Fitting a nanobody to an acidic patch on a Paenibacillus stress protein

How does a binder grip a surface where acidic side chains sit among greasy ones? Carboxylates give up water reluctantly and need charged or hydrogen-bonding partners in return, while the hydrocarbon beside them calls for close packing. This site on a stress protein from Paenibacillus poses both problems, across a strand and the neighbouring helices and loops. Every structure and binding effect described here is computed, not measured.

Target sequence, possibly one domain of the protein: MYEHLVLLKVKDSFTAEQREETVKKALAFKEEVPGILGISAGVIETENPQHKQGFALALRLTFEDKQACLHYDAHPAHQAFLKEVGPYIEEIIIADYPF

Starting nanobody: QVQLQESGGGLVQAGGSLRLSCTASGRTARVFVMGWFRQAPGKDREFVAAINYGGSIKDNAGSVKGRFTISRDNAKNTVYLQMNSLKPEDTAVYYCAAQSGKVSGYESDYDYWGQGTQVTVSS

Structure prediction before any mutation:
Amino acid sequence: MYEHLVLLKVKDSFTAEQREETVKKALAFKEEVPGILGISAGVIETENPQHKQGFALALRLTFEDKQACLHYDAHPAHQAFLKEVGPYIEEIIIADYPF
Amino acid sequence: QVQLQESGGGLVQAGGSLRLSCTASGRTARVFVMGWFRQAPGKDREFVAAINYGGSIKDNAGSVKGRFTISRDNAKNTVYLQMNSLKPEDTAVYYCAAQSGKVSGYESDYDYWGQGTQVTVSS
């Protein structure tokens, strides 16, 4: 199996409503993208600012294997997501690992 | 699996202009930050400018601010460096670089590098 973790820091202009809509769009990948075994996404509510470091959104995708994760990178659903959300993103942290 | 290809270098007279381009291919979803470094003969590589997908910019204000402008076209996965009022001291190999973090001037934060394009500014 292959894990894909993403933390997003977004511009202040990206409203609470847009953040919730982004979470919904990410969760929809489960039905749109082949090879996703599980997904979670949410607005980060970590209370300690030192632990949060200003990050607003988290995504976790569990893939069947690394090849499924690579196909996701290029998938039209993911590309549409990046086109819509990308202009509001200030920082990304990505952690990819097999398990 | 990210490839970066620079273009637009060459020979130009002092006071002239050049526009460098760099196009990313491969795993372009991992190319969130793109930027430029340069290396003059016998010198360390130095930061010029970087821009993220959202348009946030960092530049080397001490040496290039007001003369060089970075921009990007997200649809083409391409970053541009508009270089104006060129001086002989701008002569260097210009390297495109990319990474998935925050906009940074530190060479070590960049995971992907192009082969470089020569810029020569004659008097």

Residues are numbered sequentially along each chain, not by an antibody scheme. In the starting model, the nanobody's CDR1 meets target D73, D96 and nearby aliphatic residues. CDR2 lies against target K11, G86, P87 and E90, and CDR3 reaches target E91. Each candidate carries substitutions in the nanobody and is compared with the running best, initially the starting design.

Candidate 1. With R30L+G54E, predicted affinity falls sharply. In the starting design, R30 of CDR1 forms salt bridges with target D73 and D96 and packs against target I94, while the backbone of G54 in CDR2 hydrogen-bonds to target K11. Leucine cannot pair with acids, and glutamate adds bulk and charge where there was no side chain. The candidate has no reliable pose, and either change could be responsible.

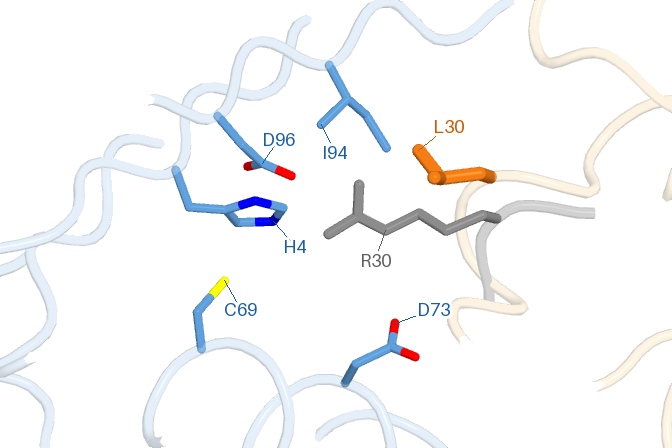
R30L near target D73, I94 and D96, with the old side chain in gray, the new one in orange and target residues in blue. Each close-up shows one of several predicted models, with close polar atoms joined by dashes; some don't hold up in repeat predictions, and the text doesn't count them.

Candidate 2. R30N+Y53L is expected to hurt badly. Asparagine is polar, but it is neutral and much shorter than the arginine that spans the target's aspartates. In CDR2, leucine replaces an aromatic ring resting on target G86 and P87, a helical surface suited to a flat partner. Both losses are plausible causes, but no dependable complex emerges to distinguish them.

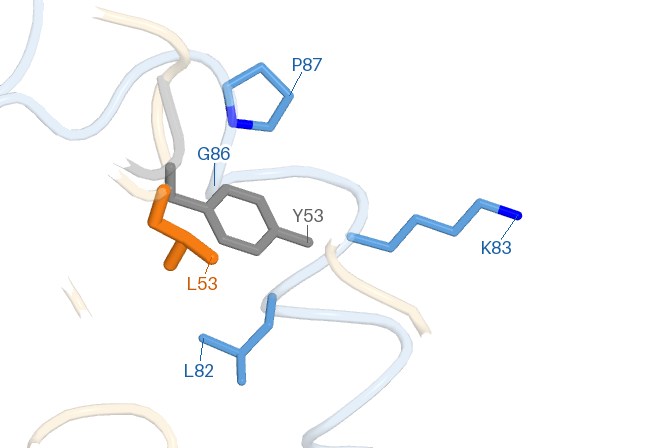
Y53L beside target L82, K83, G86 and P87.

Candidate 3. R30H+G54Q underperforms severely in silico. Histidine has less reach than arginine and is mostly uncharged at neutral pH, so it is probably a poor partner for target D73 and D96. Glutamine also adds a long side chain near target K11. The binder's placement becomes uncertain, and the starting design stays in the lead.

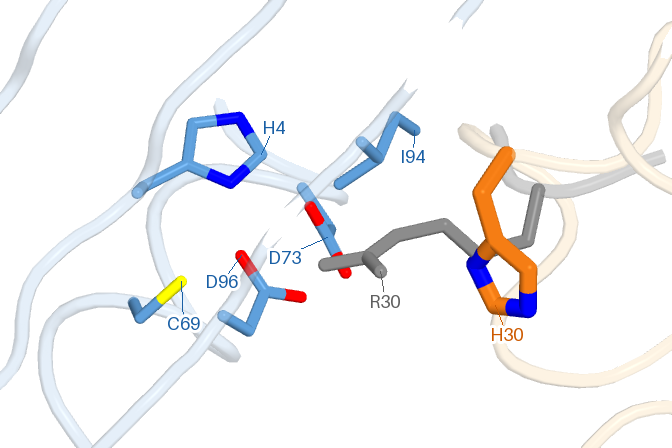
R30H near target D73, I94 and D96, with the candidate overlaid on the starting pose.

Candidate 4. The modelled interface deteriorates drastically with R30E+Y53W+G54R+K102T. Glutamate would bring a negative charge to the target's aspartates, and both CDR2 positions grow larger. In CDR3, threonine shortens the side chain that lay against target E91. Charge repulsion is an appealing explanation, but with so many changes and no trustworthy pose it remains a guess.

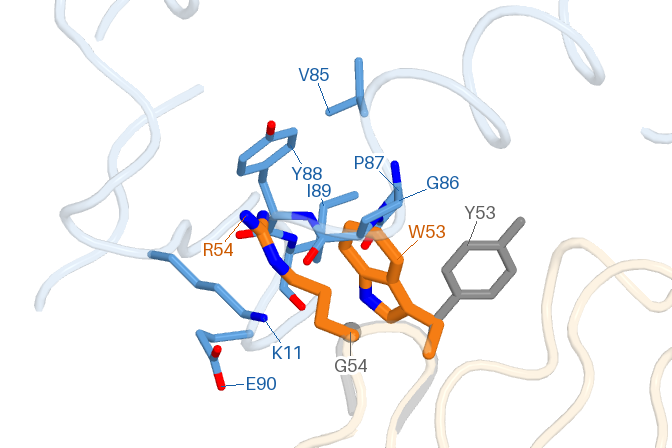
Y53W+G54R overlaid on the starting pose, near target K11 and the stretch from V85 to E90.

Candidate 5. Predicted affinity rises with Y106D. Neither tyrosine nor aspartate at this CDR3 position keeps a steady contact with the target, so the contacts do not explain the gain. An indirect effect on the loop's shape or charge is possible. This candidate becomes the running best.

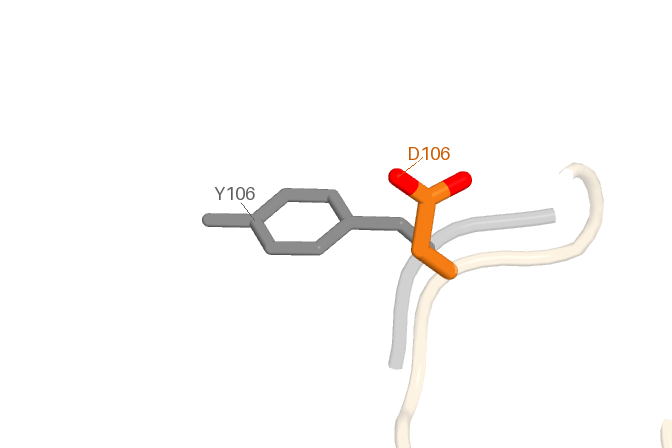
Y106D, with no target residue close enough to be drawn.

Candidate 6. G101K is expected to hurt. The CDR3 glycine only grazes target E90, E91 and I92, whereas the lysine's backbone hydrogen-bonds to the backbone of target I92. That looks like progress, but such a bond needs no particular side chain, and the lysine may cost something in crowding or loop flexibility. G101 stays.

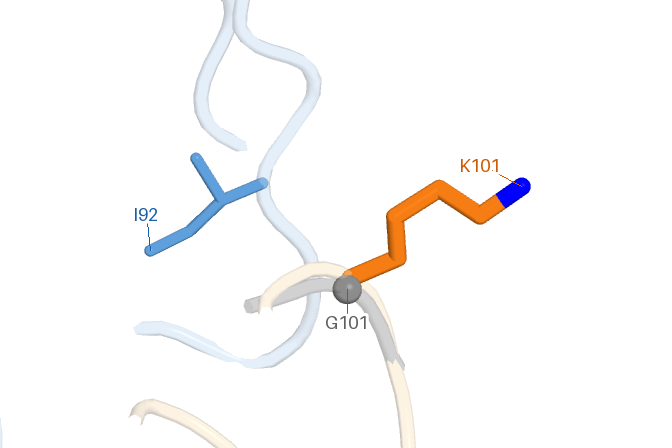
G101K next to target I92.

Candidate 7. G54S+Q99N+K102R+V103I outperforms the running best in silico. S54 preserves the backbone hydrogen bond to target K11, adds one to the backbone of target I89, and packs against target P87. In CDR3, R102 rests on target E91 as lysine did, while positions 99 and 103 make no lasting target contact before or after. The small hydroxyl side chain offers the most visible explanation, though it is not tested alone. All four substitutions are carried forward.

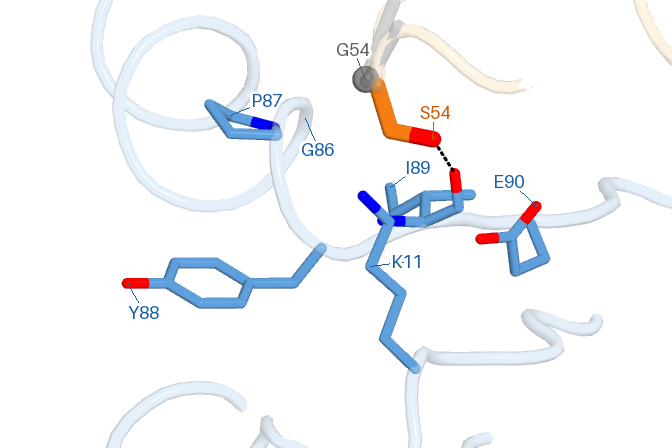
G54S among target K11, P87, I89 and E90.

Candidate 8. F32L+Y53N+S54Y+S56N brings a steep fall in predicted affinity. It removes the F32 ring of CDR1 from target I89, E90 and I92, and the Y53 ring from target G86 and P87. It also replaces the small S54 with a bulky residue and alters S56, which hydrogen-bonds to target E90. So much of the interface changes that the lack of a credible pose cannot be traced to one position.

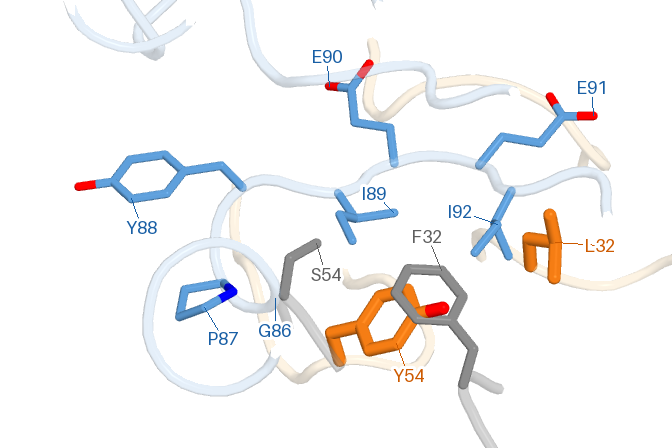
S54Y+F32L along target residues G86 to I92.

Candidate 9. S54L alone makes the modelled interface deteriorate severely. Serine fits against target P87 and hydrogen-bonds to the backbone of target I89, whereas leucine is larger, branched and has no hydroxyl. The complex no longer settles into a reliable pose. Since glycine also lacks a hydroxyl and is accommodated here, crowding is the likelier cause.

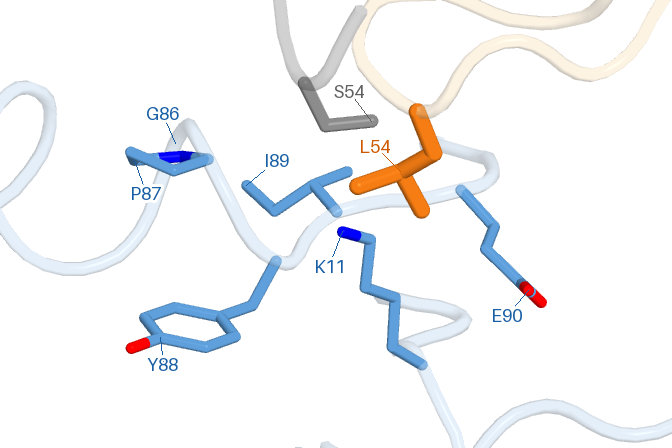
S54L beside target K11, P87, I89 and E90.

Candidate 10. A29L+R30K+S100A+R102A is expected to hurt greatly. In the running best, A29 of CDR1 sits against target D73, and leucine may be too large for that spot. Lysine keeps the charge at position 30 but lacks arginine's broad, forked hydrogen-bonding group. The alanines trim S100, which brushes target I92 and I94, and R102, which lies on target E91. The pose is unresolved, and lysine's own share of the loss is unknown.

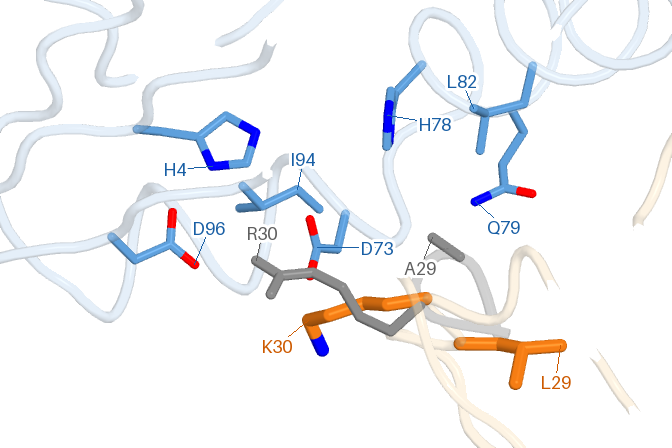
R30K+A29L overlaid on the running best's pose, near target D73, Q79, I94 and D96.

Candidate 11. With R102K+I103V, the modelled interface improves. Both substitutions restore starting residues. K102 packs against target E91 just as arginine did, and position 103 still has no steady partner, so the contacts offer no reason for the gain. The result does suggest that the benefit in candidate 7 comes from G54S, Q99N or both. This is the new running best.

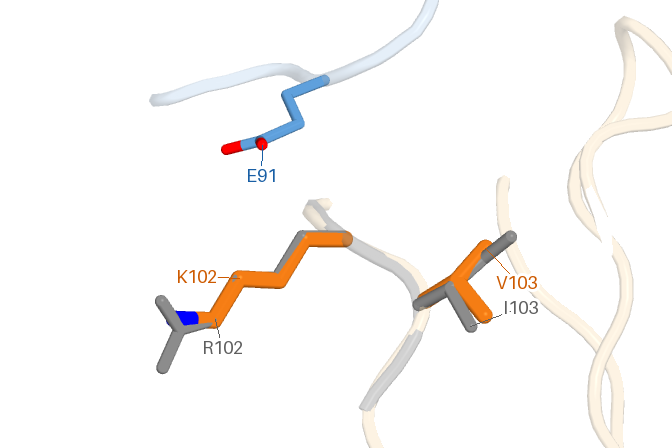
R102K+I103V, shown with target E91.

Candidate 12. Predicted affinity falls a long way with R27V+S54I+S56A+S100H. Valine cannot form the salt bridge that R27 of CDR1 makes with target D73, and alanine cannot replace the hydrogen bond from S56 to target E90. Isoleucine puts a branched side chain where leucine fared poorly, and histidine adds bulk near the target strand. With no convincing pose, these costs cannot be separated.

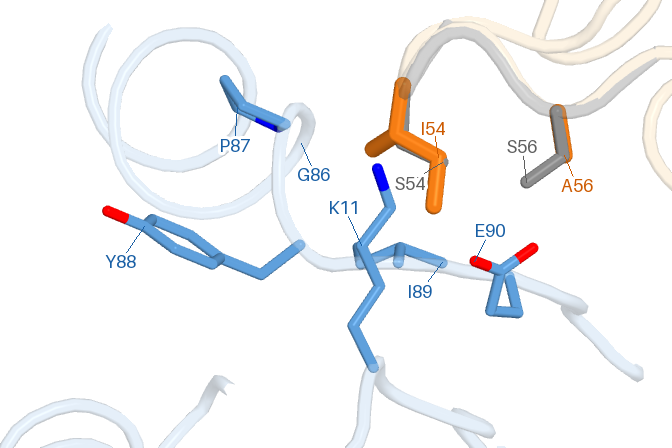
S54I+S56A overlaid on the running best's pose, near target K11, P87, I89 and E90.

Candidate 13. R27F+A29K+S54E+S56G trails far behind the running best in silico. The binder again gives up the R27 salt bridge and the S56 hydrogen bond. In principle, K29 could pair with target D73 and E54 with target K11, but no well-defined complex supports either pairing. Opposite charges probably help only when the side chains have room to meet.

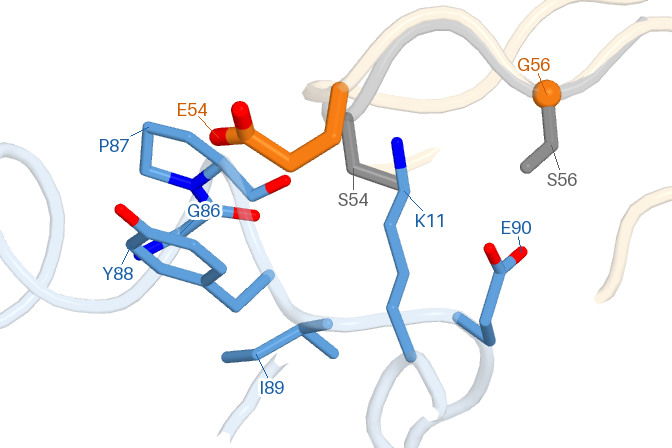
S54E+S56G overlaid on the running best's pose, near target K11, P87, I89 and E90.

Candidate 14. The modelled interface deteriorates with N52M. The CDR2 asparagine hydrogen-bonds to the backbone of target E90, while methionine only packs against target I89 and E90. Nearby, binder S54 gains a hydrogen bond to target E90, and binder F32 loses its packing on that residue. The exchange suggests that a short polar partner suits this stretch of backbone better than a greasy one.

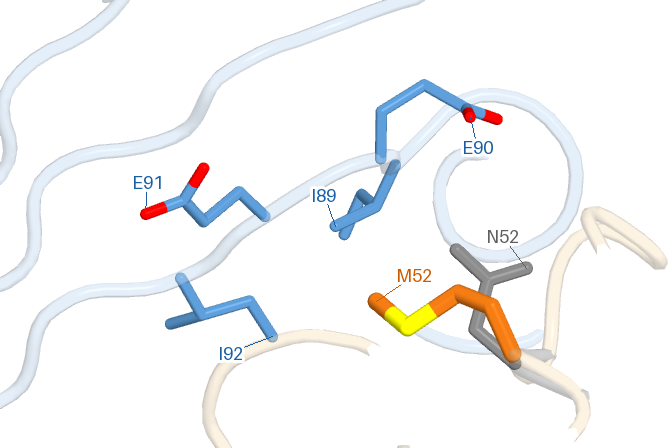
N52M against target I89, E90, E91 and I92.

Candidate 15. S54G+N99R+D106Y+S108Y is expected to hurt heavily. Glycine removes the side chain that engages target P87 and I89, and D106Y undoes an earlier gain. None of the three CDR3 positions has a steady target contact in the running best, yet the candidate loses any reliable pose. The starting design holds its pose with G54 and Y106, so N99R, S108Y or the combination may disturb the loop.

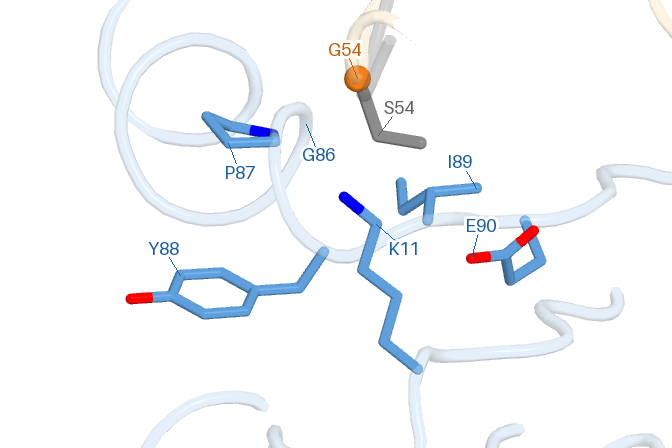
S54G near target K11, P87, I89 and E90.

Candidate 16. Predicted affinity falls with A29S+Y53W+S54G+S108Y. Some contacts are gained: S29 hydrogen-bonds to target D73, and W53 extends the packing on target G86 and P87 to K83. However, G54 only skims target K11, G86 and P87, and binder R30 loses its salt bridge with target D73. Y108, like the serine it replaces, has no steady contact. The losses appear to outweigh the gains, though no substitution is isolated.

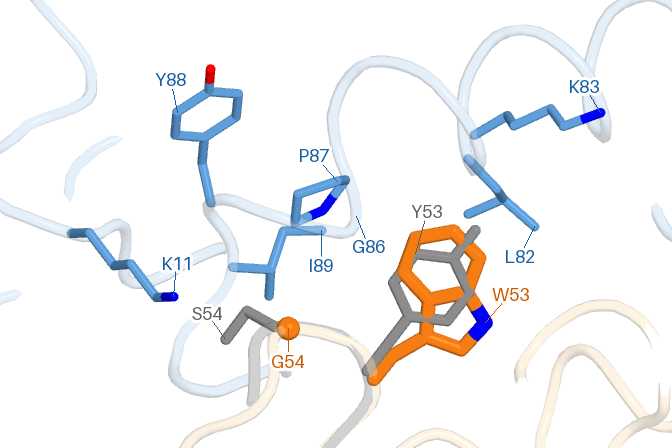
Y53W+S54G beside target K11, K83, G86, P87 and I89.

Candidate 17. R27G+S56T underperforms in silico. T56 keeps the hydrogen bond to target E90, but G27 has only a glancing contact with target D73 in place of a salt bridge. Binder A29 also comes away from target D73, and binder F32 from target E90. A loosened CDR1 is the likelier explanation, although threonine may contribute.

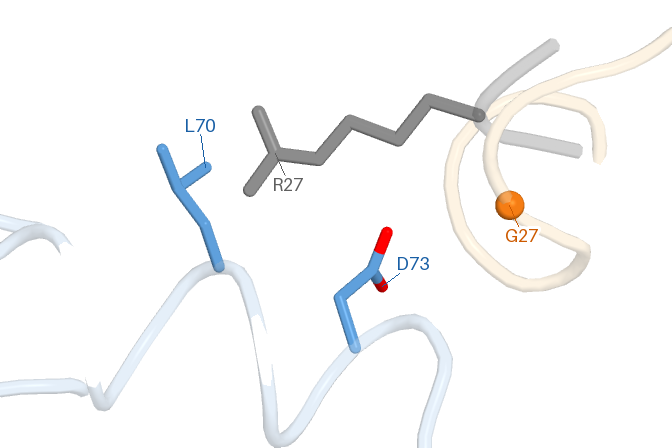
R27G near target L70 and D73.

Candidate 18. With R30Q, predicted affinity falls sharply. Glutamine is long and polar but uncharged, and it keeps no stable contact with the target. The salt bridges to target D73 and D96 and the packing on target I94 all disappear, along with the contacts of binder A29 with target D73 and binder F32 with target E90. This single substitution suggests that R30 anchors CDR1, which fits the poor showing of every other candidate that replaces it.

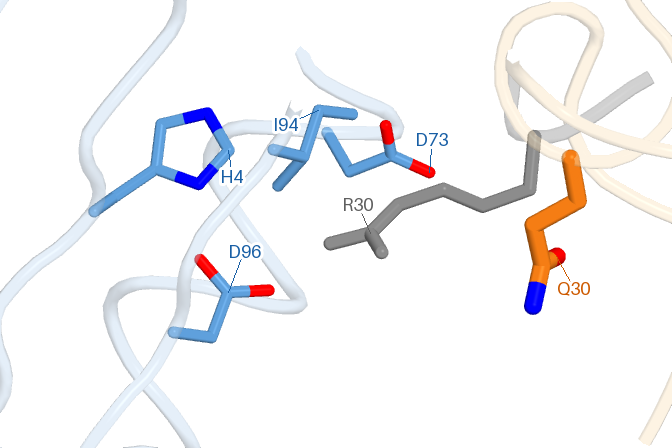
Position 30 with the R30Q substitution, near target H4, D73, I94 and D96.

The best design overall is candidate 11, which differs from the start by G54S+Q99N+Y106D. Its predicted affinity is far higher than that of the starting nanobody, and its interface is modelled with confidence.

Final sequence: QVQLQESGGGLVQAGGSLRLSCTASGRTARVFVMGWFRQAPGKDREFVAAINYSGSIKDNAGSVKGRFTISRDNAKNTVYLQMNSLKPEDTAVYYCAANSGKVSGDESDYDYWGQGTQVTVSS

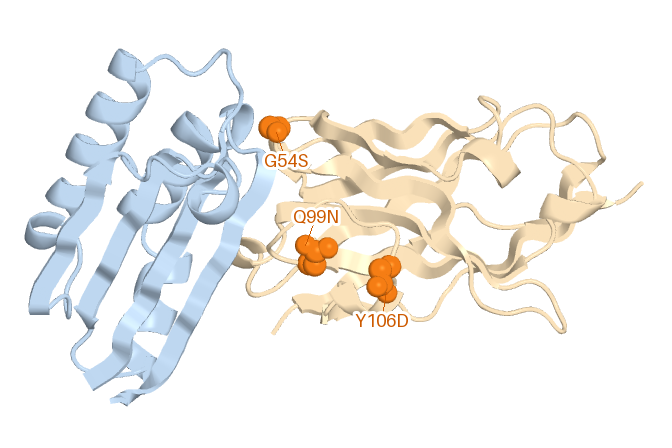
The whole final complex, with the target in pale blue, the binder in pale orange and the side chains that differ from the start as orange spheres.

The predictions favor a binder that meets the target's aspartates with arginine. The clearest case is R30, which spans target D73 and D96 while lying against target I94. R27 adds another salt bridge to target D73, with the small A29 packed alongside. Aromatic rings supply packing in the best model, F32 on target I89, E90 and I92 and Y53 on target G86 and P87, although neither is tested alone.

Around the target's K11 and E90, the predictions favor short polar side chains: N52 for the backbone of target E90, a hydroxyl at position 56 for the same glutamate, and S54 between target K11, P87 and I89. In CDR3, they favor K102 against target E91 and glycine at position 101, which in the final model hydrogen-bonds to the backbone of target I92 without needing a side chain. Aspartate at position 106 is preferred to tyrosine for reasons the contacts do not reveal.

The changes to avoid, by these predictions, are losing R30, putting anything bulky at position 54, and trading a well-placed salt bridge or hydrogen bond for extra packing.